User: The target is a bacterial VOC domain-containing protein: MIKKIEHVNITVSNIEESCDFYFKLFGFEKKWEGTAVAEIGKVRACHVGLGDIYLSFFEAEKTGKYKPNYGINGVNHFAFVVDNLSEYRKKLNKLNINIHIDEDYDPGLRIYFYDPNGVEIELVEY
The starting design is a 66-residue minibinder: GKKYSPNFIVYLNGKTLEEIVEELVKQNVSEEKMIEVGKIWAEEQGKSTDDVEAEVKAYMAKHEAQ

Predicted structure:
């Protein structure tokens, strides 16, 4: 039986910037860092998270620009359930992060924004 | 000829060269790529890469025979 999504892996342009973003916004702490080698060559690697879930960041020497495209098959966003969405609106505003969708979709209040890499994040309060 | 996996990943942290080769054999990685990884591993630790090719080949032979 599947129990949870254990992690999401994201290619990032700058590990330090991405770690800082997720720490300031969600309190995700660095769990592990190191070096990996994959088919694309050497990559810096970092895991940040809270509890037993995490994000895995790979930084390669060269990366392209990313933007979700709802007209193409693939991943569009991922979402976190939060206790108090209004506190996240305040945090995002203080960090000058644009909330491009803020809607009451049944079920739940939902906001959408981009991380430094162009990855779309949804927060939902039920 | 033998077909090798086009994709692989190995984390270097805290591993010996033999451990890295063992993982890459299991992932069906080519000798050429294993040597490349071994050189990166040596450089990351500030070690000479001069013996990497010979060591990788020896570890491949040892683990592929099993």
């Amino acid at each position: 039986m599947i129990k949870k999504i254990e992690h999401v892996n994201i290619t990032v342009s700058n590990i330090e910037e991405s770690c800082d973003f997720y720490f300031k916004l969600f309190g995700f702490e660095k769990k592990w860092e190191g070096t990996a080698v994959a088919e694309i060559g050497k990559v810096r690697a970092c895991h940040v998270g809270l509890g037993d879930i995490y994000l895995s960041f790979f930084e390669a020497e060269k990366t392209g620009k990313y933007k979700p495209n709802y007209g193409i098959n693939g991943v569009n966003h991922f979402a976190f359930v939060v206790d108090n969405l209004s506190e996240y609106r305040k945090k995002l505003n203080k960090l000058n992060i644009n909330i491009h969708i803020d809607e009451d979709y049944d079920p739940g209040l939902r906001i959408y924004f981009y991380d430094p890499n162009g990855v779309e994040i949804e927060l939902v309060e039920y | 000829g033998k077909k090798y996996s086009p994709n692989f990943i190995v984390y270097l942290n805290g591993k010996t060269l033999e451990e890295i080769v063992e993982e890459l054999v299991k992932q069906n990685v080519s000798e050429e790529k294993m040597i490349e990884v071994g050189k990166i591993w040596a450089e990351e630790q500030g070690k000479s890469t001069d013996d990497v090719e010979a060591e990788v080949k020896a570890y491949m032979a040892k683990h592929e025979a099993q």
How does it sit?

Reply: These structures and outcomes are model predictions, and experiments might show otherwise. The binder lays a short strand alongside the target's, with Val10 and Leu12 making backbone hydrogen bonds to target Val37 and Thr35. Binder Phe8, Ile9 and Tyr11 cover a patch including target Trp32, Ala36, Ala38 and Phe58. From the binder's second helix, Val37 and Ile40 meet the target's own Val37, and Glu44 forms a salt bridge with target Lys42.

User: What happens with glutamate in place of the binder's Lys3 and aspartate in place of Asn13?

Reply: This variant comes out ahead in the prediction and becomes the incumbent, the design that following mutations build on. Position 3 has no steady contact either way. Asp13 still rests against target Gly34 and hydrogen-bonds to Thr35's backbone, but loses asparagine's bond to Glu33's backbone. The contacts don't explain the gain.

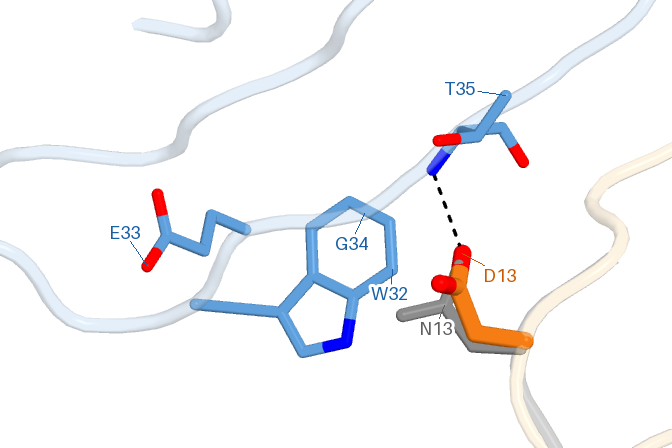
Aspartate in place of Asn13 near target Glu33, Gly34 and Thr35, with the old side chain gray, the new orange and target residues blue. Throughout, dashed lines are the polar contacts of just the one model drawn; the discussion ignores those that don't recur across predictions.

User: And glycine in place of Asp13, with aspartate in place of Glu44?

Reply: Together they are predicted to weaken binding. Glycine gives up the Gly34 contact and the hydrogen bond, only grazing target Thr35. The shorter Asp44 keeps the salt bridge but no longer lies against target Lys42. Either loss could matter.

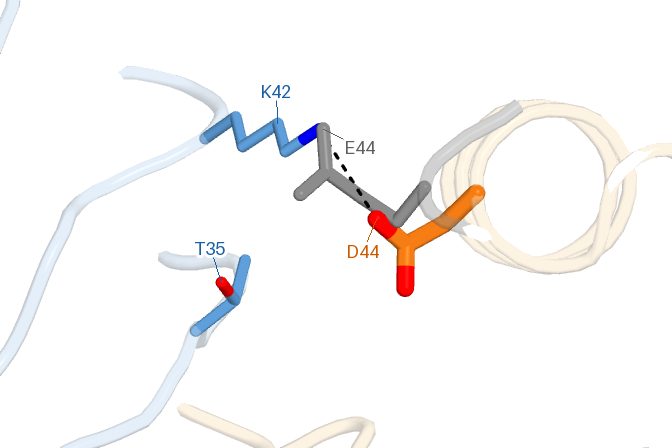
Aspartate in place of Glu44, with target Thr35 and Lys42.

User: Methionine in place of Ile40 and serine in place of Glu44?

Reply: That scores far below the incumbent. Met40 still touches target Val37 and Lys42, whereas the short, uncharged Ser44 loses steady contact. The missing salt bridge is the likelier cause, though methionine may contribute.

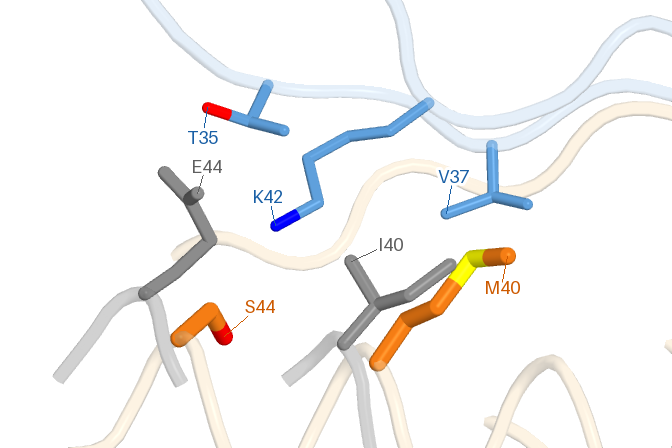
Methionine and serine in place of Ile40 and Glu44, with target Thr35, Val37 and Lys42.

User: What about histidine in place of Asn7 and tryptophan in place of Asp13?

Reply: The variant falls far behind in the prediction, with no reliable placement on the target. In the incumbent, Asn7 touches target Glu39 and Asp13 sits against Gly34. Tryptophan may be too bulky so near the target's backbone.

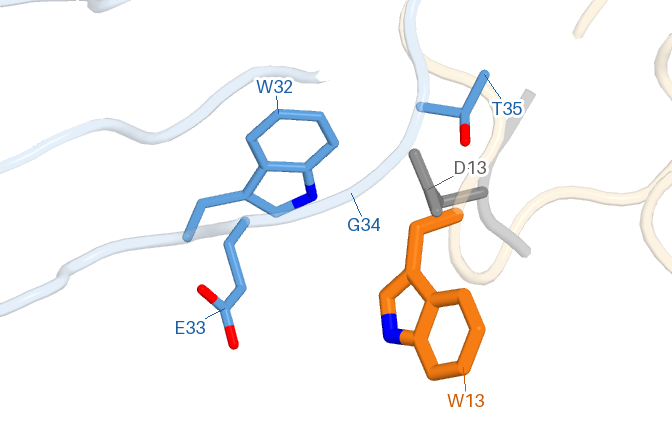
Tryptophan in place of Asp13, with target Trp32 through Thr35.

User: Histidine in place of Tyr11, plus phenylalanine in place of Leu12?

Reply: A much weaker binder is expected, and its position is uncertain. Tyr11 normally covers target Trp32, Ala36 and Phe58, a hydrophobic surface that may suit the smaller, more polar histidine poorly. Phenylalanine could also crowd Leu12's spot against target Thr35 and Val37.

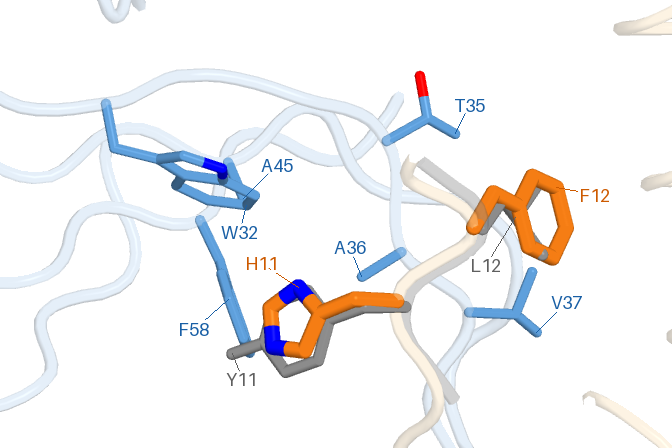
Histidine and phenylalanine in place of Tyr11 and Leu12, with target Trp32, Thr35, Val37 and Phe58.

User: Proline in place of both Tyr4 and Tyr11?

Reply: This is predicted to be severely damaging, leaving no dependable binding geometry. Tyr4 has no steady contact to lose. At position 11, proline removes the aromatic ring and a backbone NH, plausibly distorting the binder's strand.

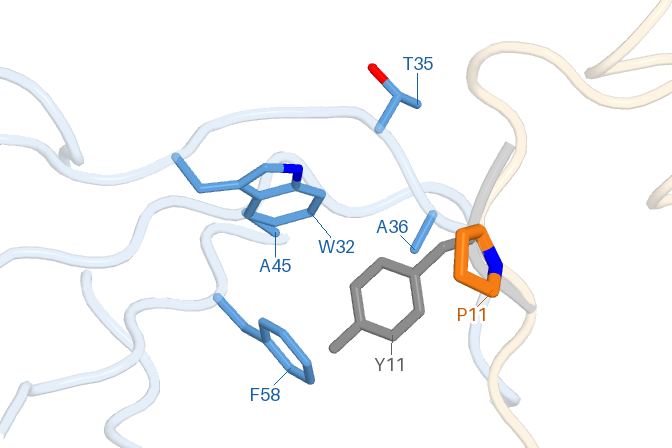
Proline in place of Tyr11, with target Trp32, Ala36 and Phe58.

User: How about histidine in place of Asp13 and alanine in place of Glu44?

Reply: The pair scores far below the incumbent and cannot be placed confidently. Alanine cannot form the salt bridge with target Lys42, and a ring may fit poorly where aspartate meets target Gly34 and Thr35.

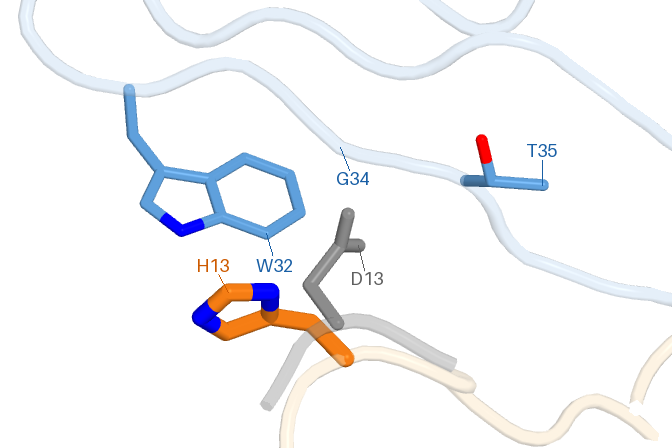
Histidine in place of Asp13, with target Trp32, Gly34 and Thr35.

User: Histidine in place of Leu12, with serine in place of Glu44?

Reply: Binding is predicted to weaken greatly, and the arrangement is unresolved. Serine again removes the charge facing target Lys42, while a polar ring replaces the leucine lying on target Thr35 and Val37. Their effects can't be separated.

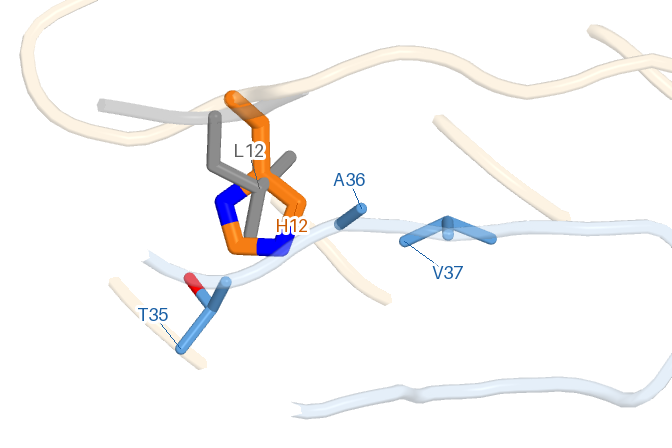
Histidine in place of Leu12, with target Thr35, Ala36 and Val37.

User: Arginine in place of Leu12 and valine in place of Ile40?

Reply: That lands far behind in the prediction, without a trustworthy pose. Both original residues touch target Val37. Adding a charge and shortening its neighbour may undo that hydrophobic cluster.

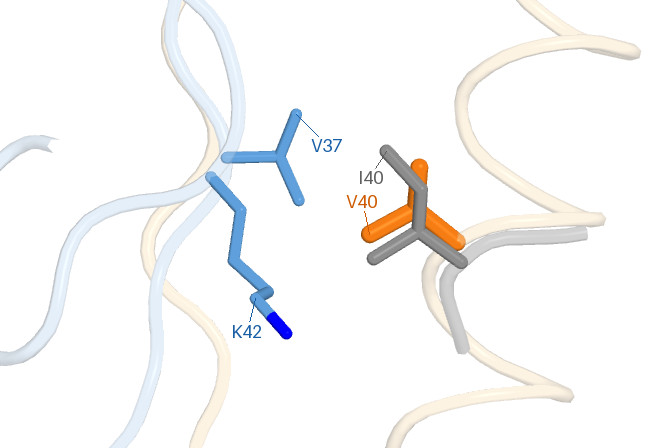
Valine in place of Ile40, laid onto the incumbent's pose, with target Val37 and Lys42.

User: What of glutamine in place of Glu19 and leucine in place of Lys47?

Reply: They are predicted to be tolerated, with essentially no change, so the incumbent stays. Neither position, in the binder's first helix or a loop, steadily contacts the target before or after.

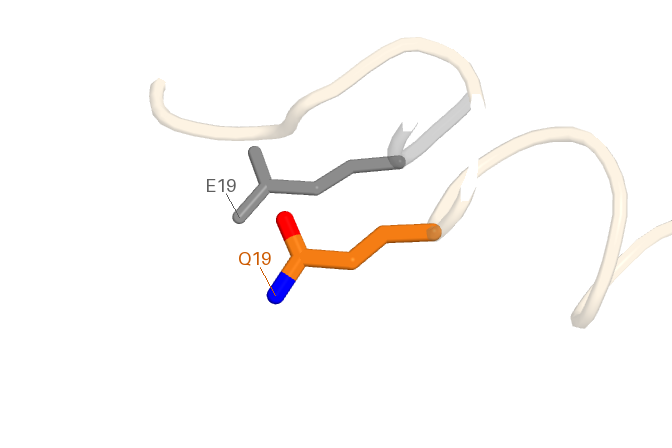
Glutamine in place of Glu19, with no target residue close enough to draw.

User: Tyrosine in place of Leu12, with valine in place of Ile40?

Reply: This is expected to be a far weaker binder, with no settled position. Tyrosine may be too large for leucine's space beside target Thr35 and Val37. However, Val40 is shared with the arginine variant and could be responsible in both.

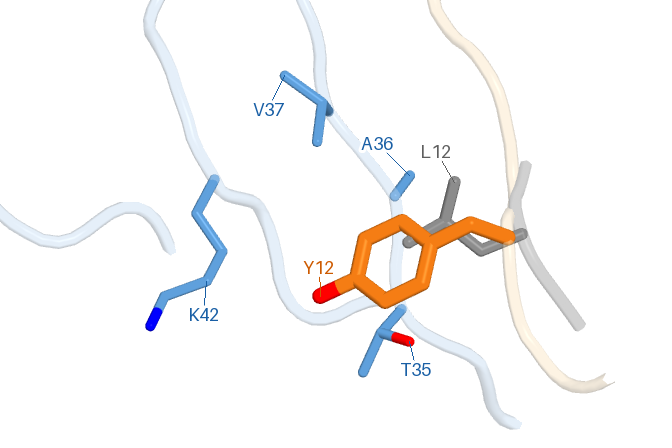
Tyrosine in place of Leu12, with target Thr35, Val37 and Lys42.

User: Leucine in place of Phe8 and phenylalanine in place of Tyr11?

Reply: The variant scores below the incumbent, and the binder shifts. Phe8 lies across target Val37, Ala38 and Glu39, with backbone hydrogen bonds to Glu39; Leu8 touches Phe58 instead. Phe11 keeps target Trp32 and Ala36 but loses Phe58, and binder Ile9 leaves Ala36 and Phe58. New hydrogen bonds from binder Ile9 to target Val37 and binder Lys33 to target Ala38 apparently don't compensate.

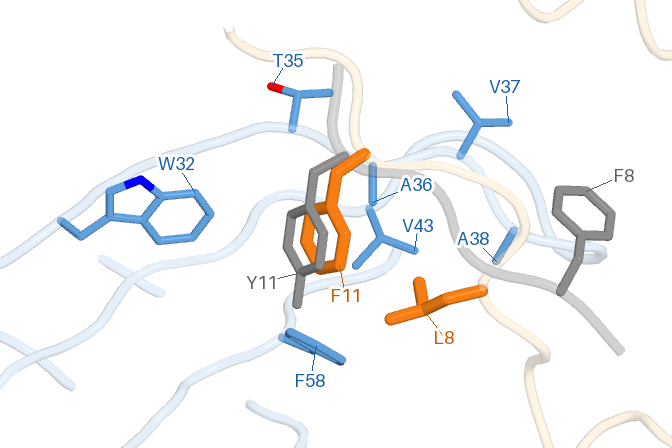
Leucine and phenylalanine in place of Phe8 and Tyr11, with target Trp32, Ala36, Val37, Ala38 and Phe58.

User: Alanine in place of Glu32 and valine in place of Met60?

Reply: The prediction is about level, and the incumbent is kept. These positions in the binder's second and third helices make no lasting target contact with either set of side chains.

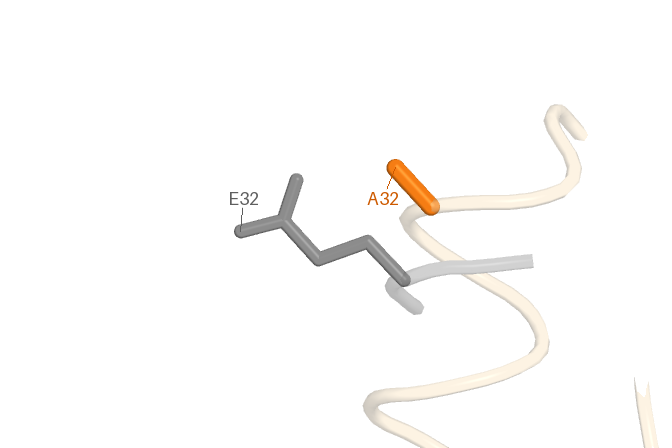
Alanine in place of Glu32, with no target residue within drawing range.

User: Leucine in place of Ile9, and alanine in place of the binder's Val37?

Reply: The combination is predicted to be advantageous and becomes the incumbent. Leu9 keeps target Phe58 but releases Ala36 and Ala38, while Ala37 still touches target Val37. Binder Lys33 gains a hydrogen bond to the backbone of target Glu39. The smaller alanine may let the helix settle closer, though neither mutation is isolated.

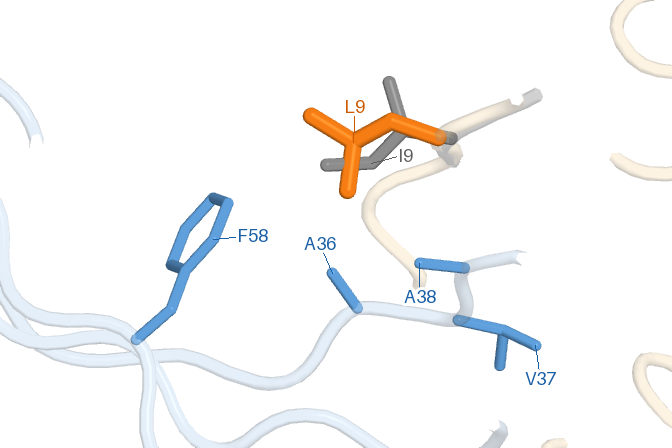
Leucine in place of Ile9, with target Ala36, Val37, Ala38 and Phe58.

User: Tyrosine in place of Val10 and histidine in place of Tyr11?

Reply: These are predicted to be very damaging, and no convincing pose emerges. Val10 pairs with target Val37 through its backbone, which a bulky side chain might disturb. Histidine again replaces the ring covering target Trp32 and Phe58.

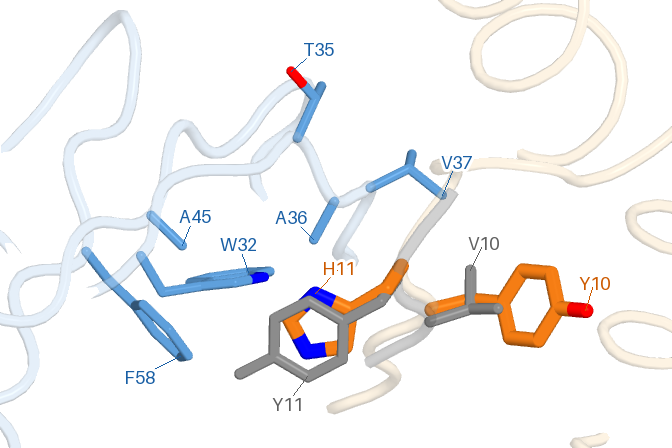
Tyrosine and histidine in place of Val10 and Tyr11, with target Trp32, Val37 and Phe58.

User: Aspartate in place of Pro6, with histidine in place of Asn7?

Reply: This variant scores far above the incumbent and takes over. Asp6, like proline, only brushes target Glu39. Asn7 has no steady contact in the outgoing incumbent, but His7 hydrogen-bonds to Glu39, and binder Phe8 gains a backbone hydrogen bond to it too. Histidine can donate to a carboxylate, and removing proline may free the loop to adjust. This also suggests tryptophan was the trouble in the earlier His7 variant.

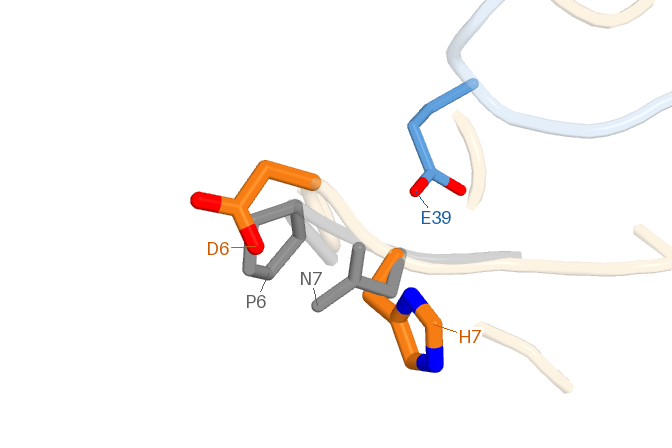
Aspartate and histidine in place of Pro6 and Asn7, with target Glu39.

User: Alanine in place of Asp6 and glutamate in place of Asp13?

Reply: That comes out behind in the prediction, so the incumbent stands. Ala6 still just skims target Glu39, which binder His7 now also rests against. Glu13 retains the target Gly34 and Thr35 contacts and reaches Trp32. The contacts don't account for the decline.

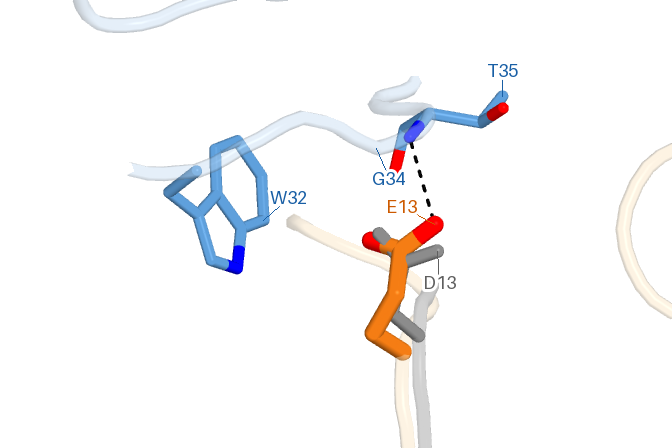
Glutamate in place of Asp13, with target Trp32, Gly34 and Thr35.

User: Which design is best overall?

Reply: The one carrying Glu3, Asp6, His7, Leu9, Asp13 and Ala37 scores far above the start, with a confidently predicted interface: GKEYSDHFLVYLDGKTLEEIVEELVKQNVSEEKMIEAGKIWAEEQGKSTDDVEAEVKAYMAKHEAQ

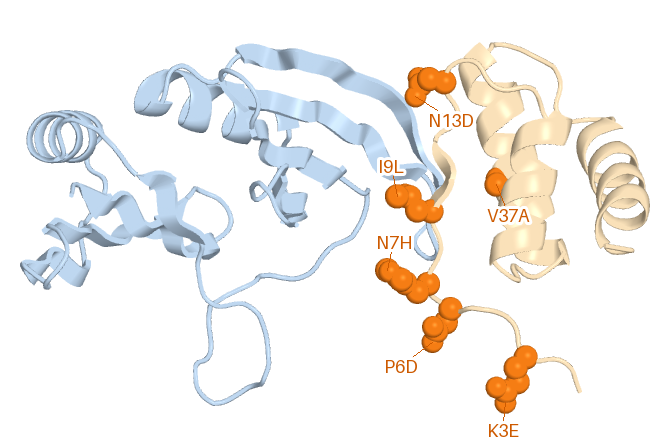
The final complex, target pale blue and binder pale orange, with side chains that differ from the start as orange spheres.

User: What does this target want from a binder?

Reply: The predictions favor backbone pairing with target Thr35 and Val37 through binder Val10 and Leu12, flanked by hydrophobic side chains: Phe8 over target Val37 to Glu39, Leu9 on Phe58, and Tyr11 across Trp32, Ala36 and Phe58. On the helix, they favor a small Ala37 and Ile40 against target Val37.

Around that core, the favored polar partners are His7 and Lys33 for target Glu39, a compact Asp13 for Thr35's backbone, and a long, acidic Glu44 for Lys42.

They disfavor rings at binder positions 10, 12 and 13, arginine at 12, histidine or proline at 11, valine at 40 and losing the charge at 44. Because the mutations come in pairs, each single-position preference remains an inference.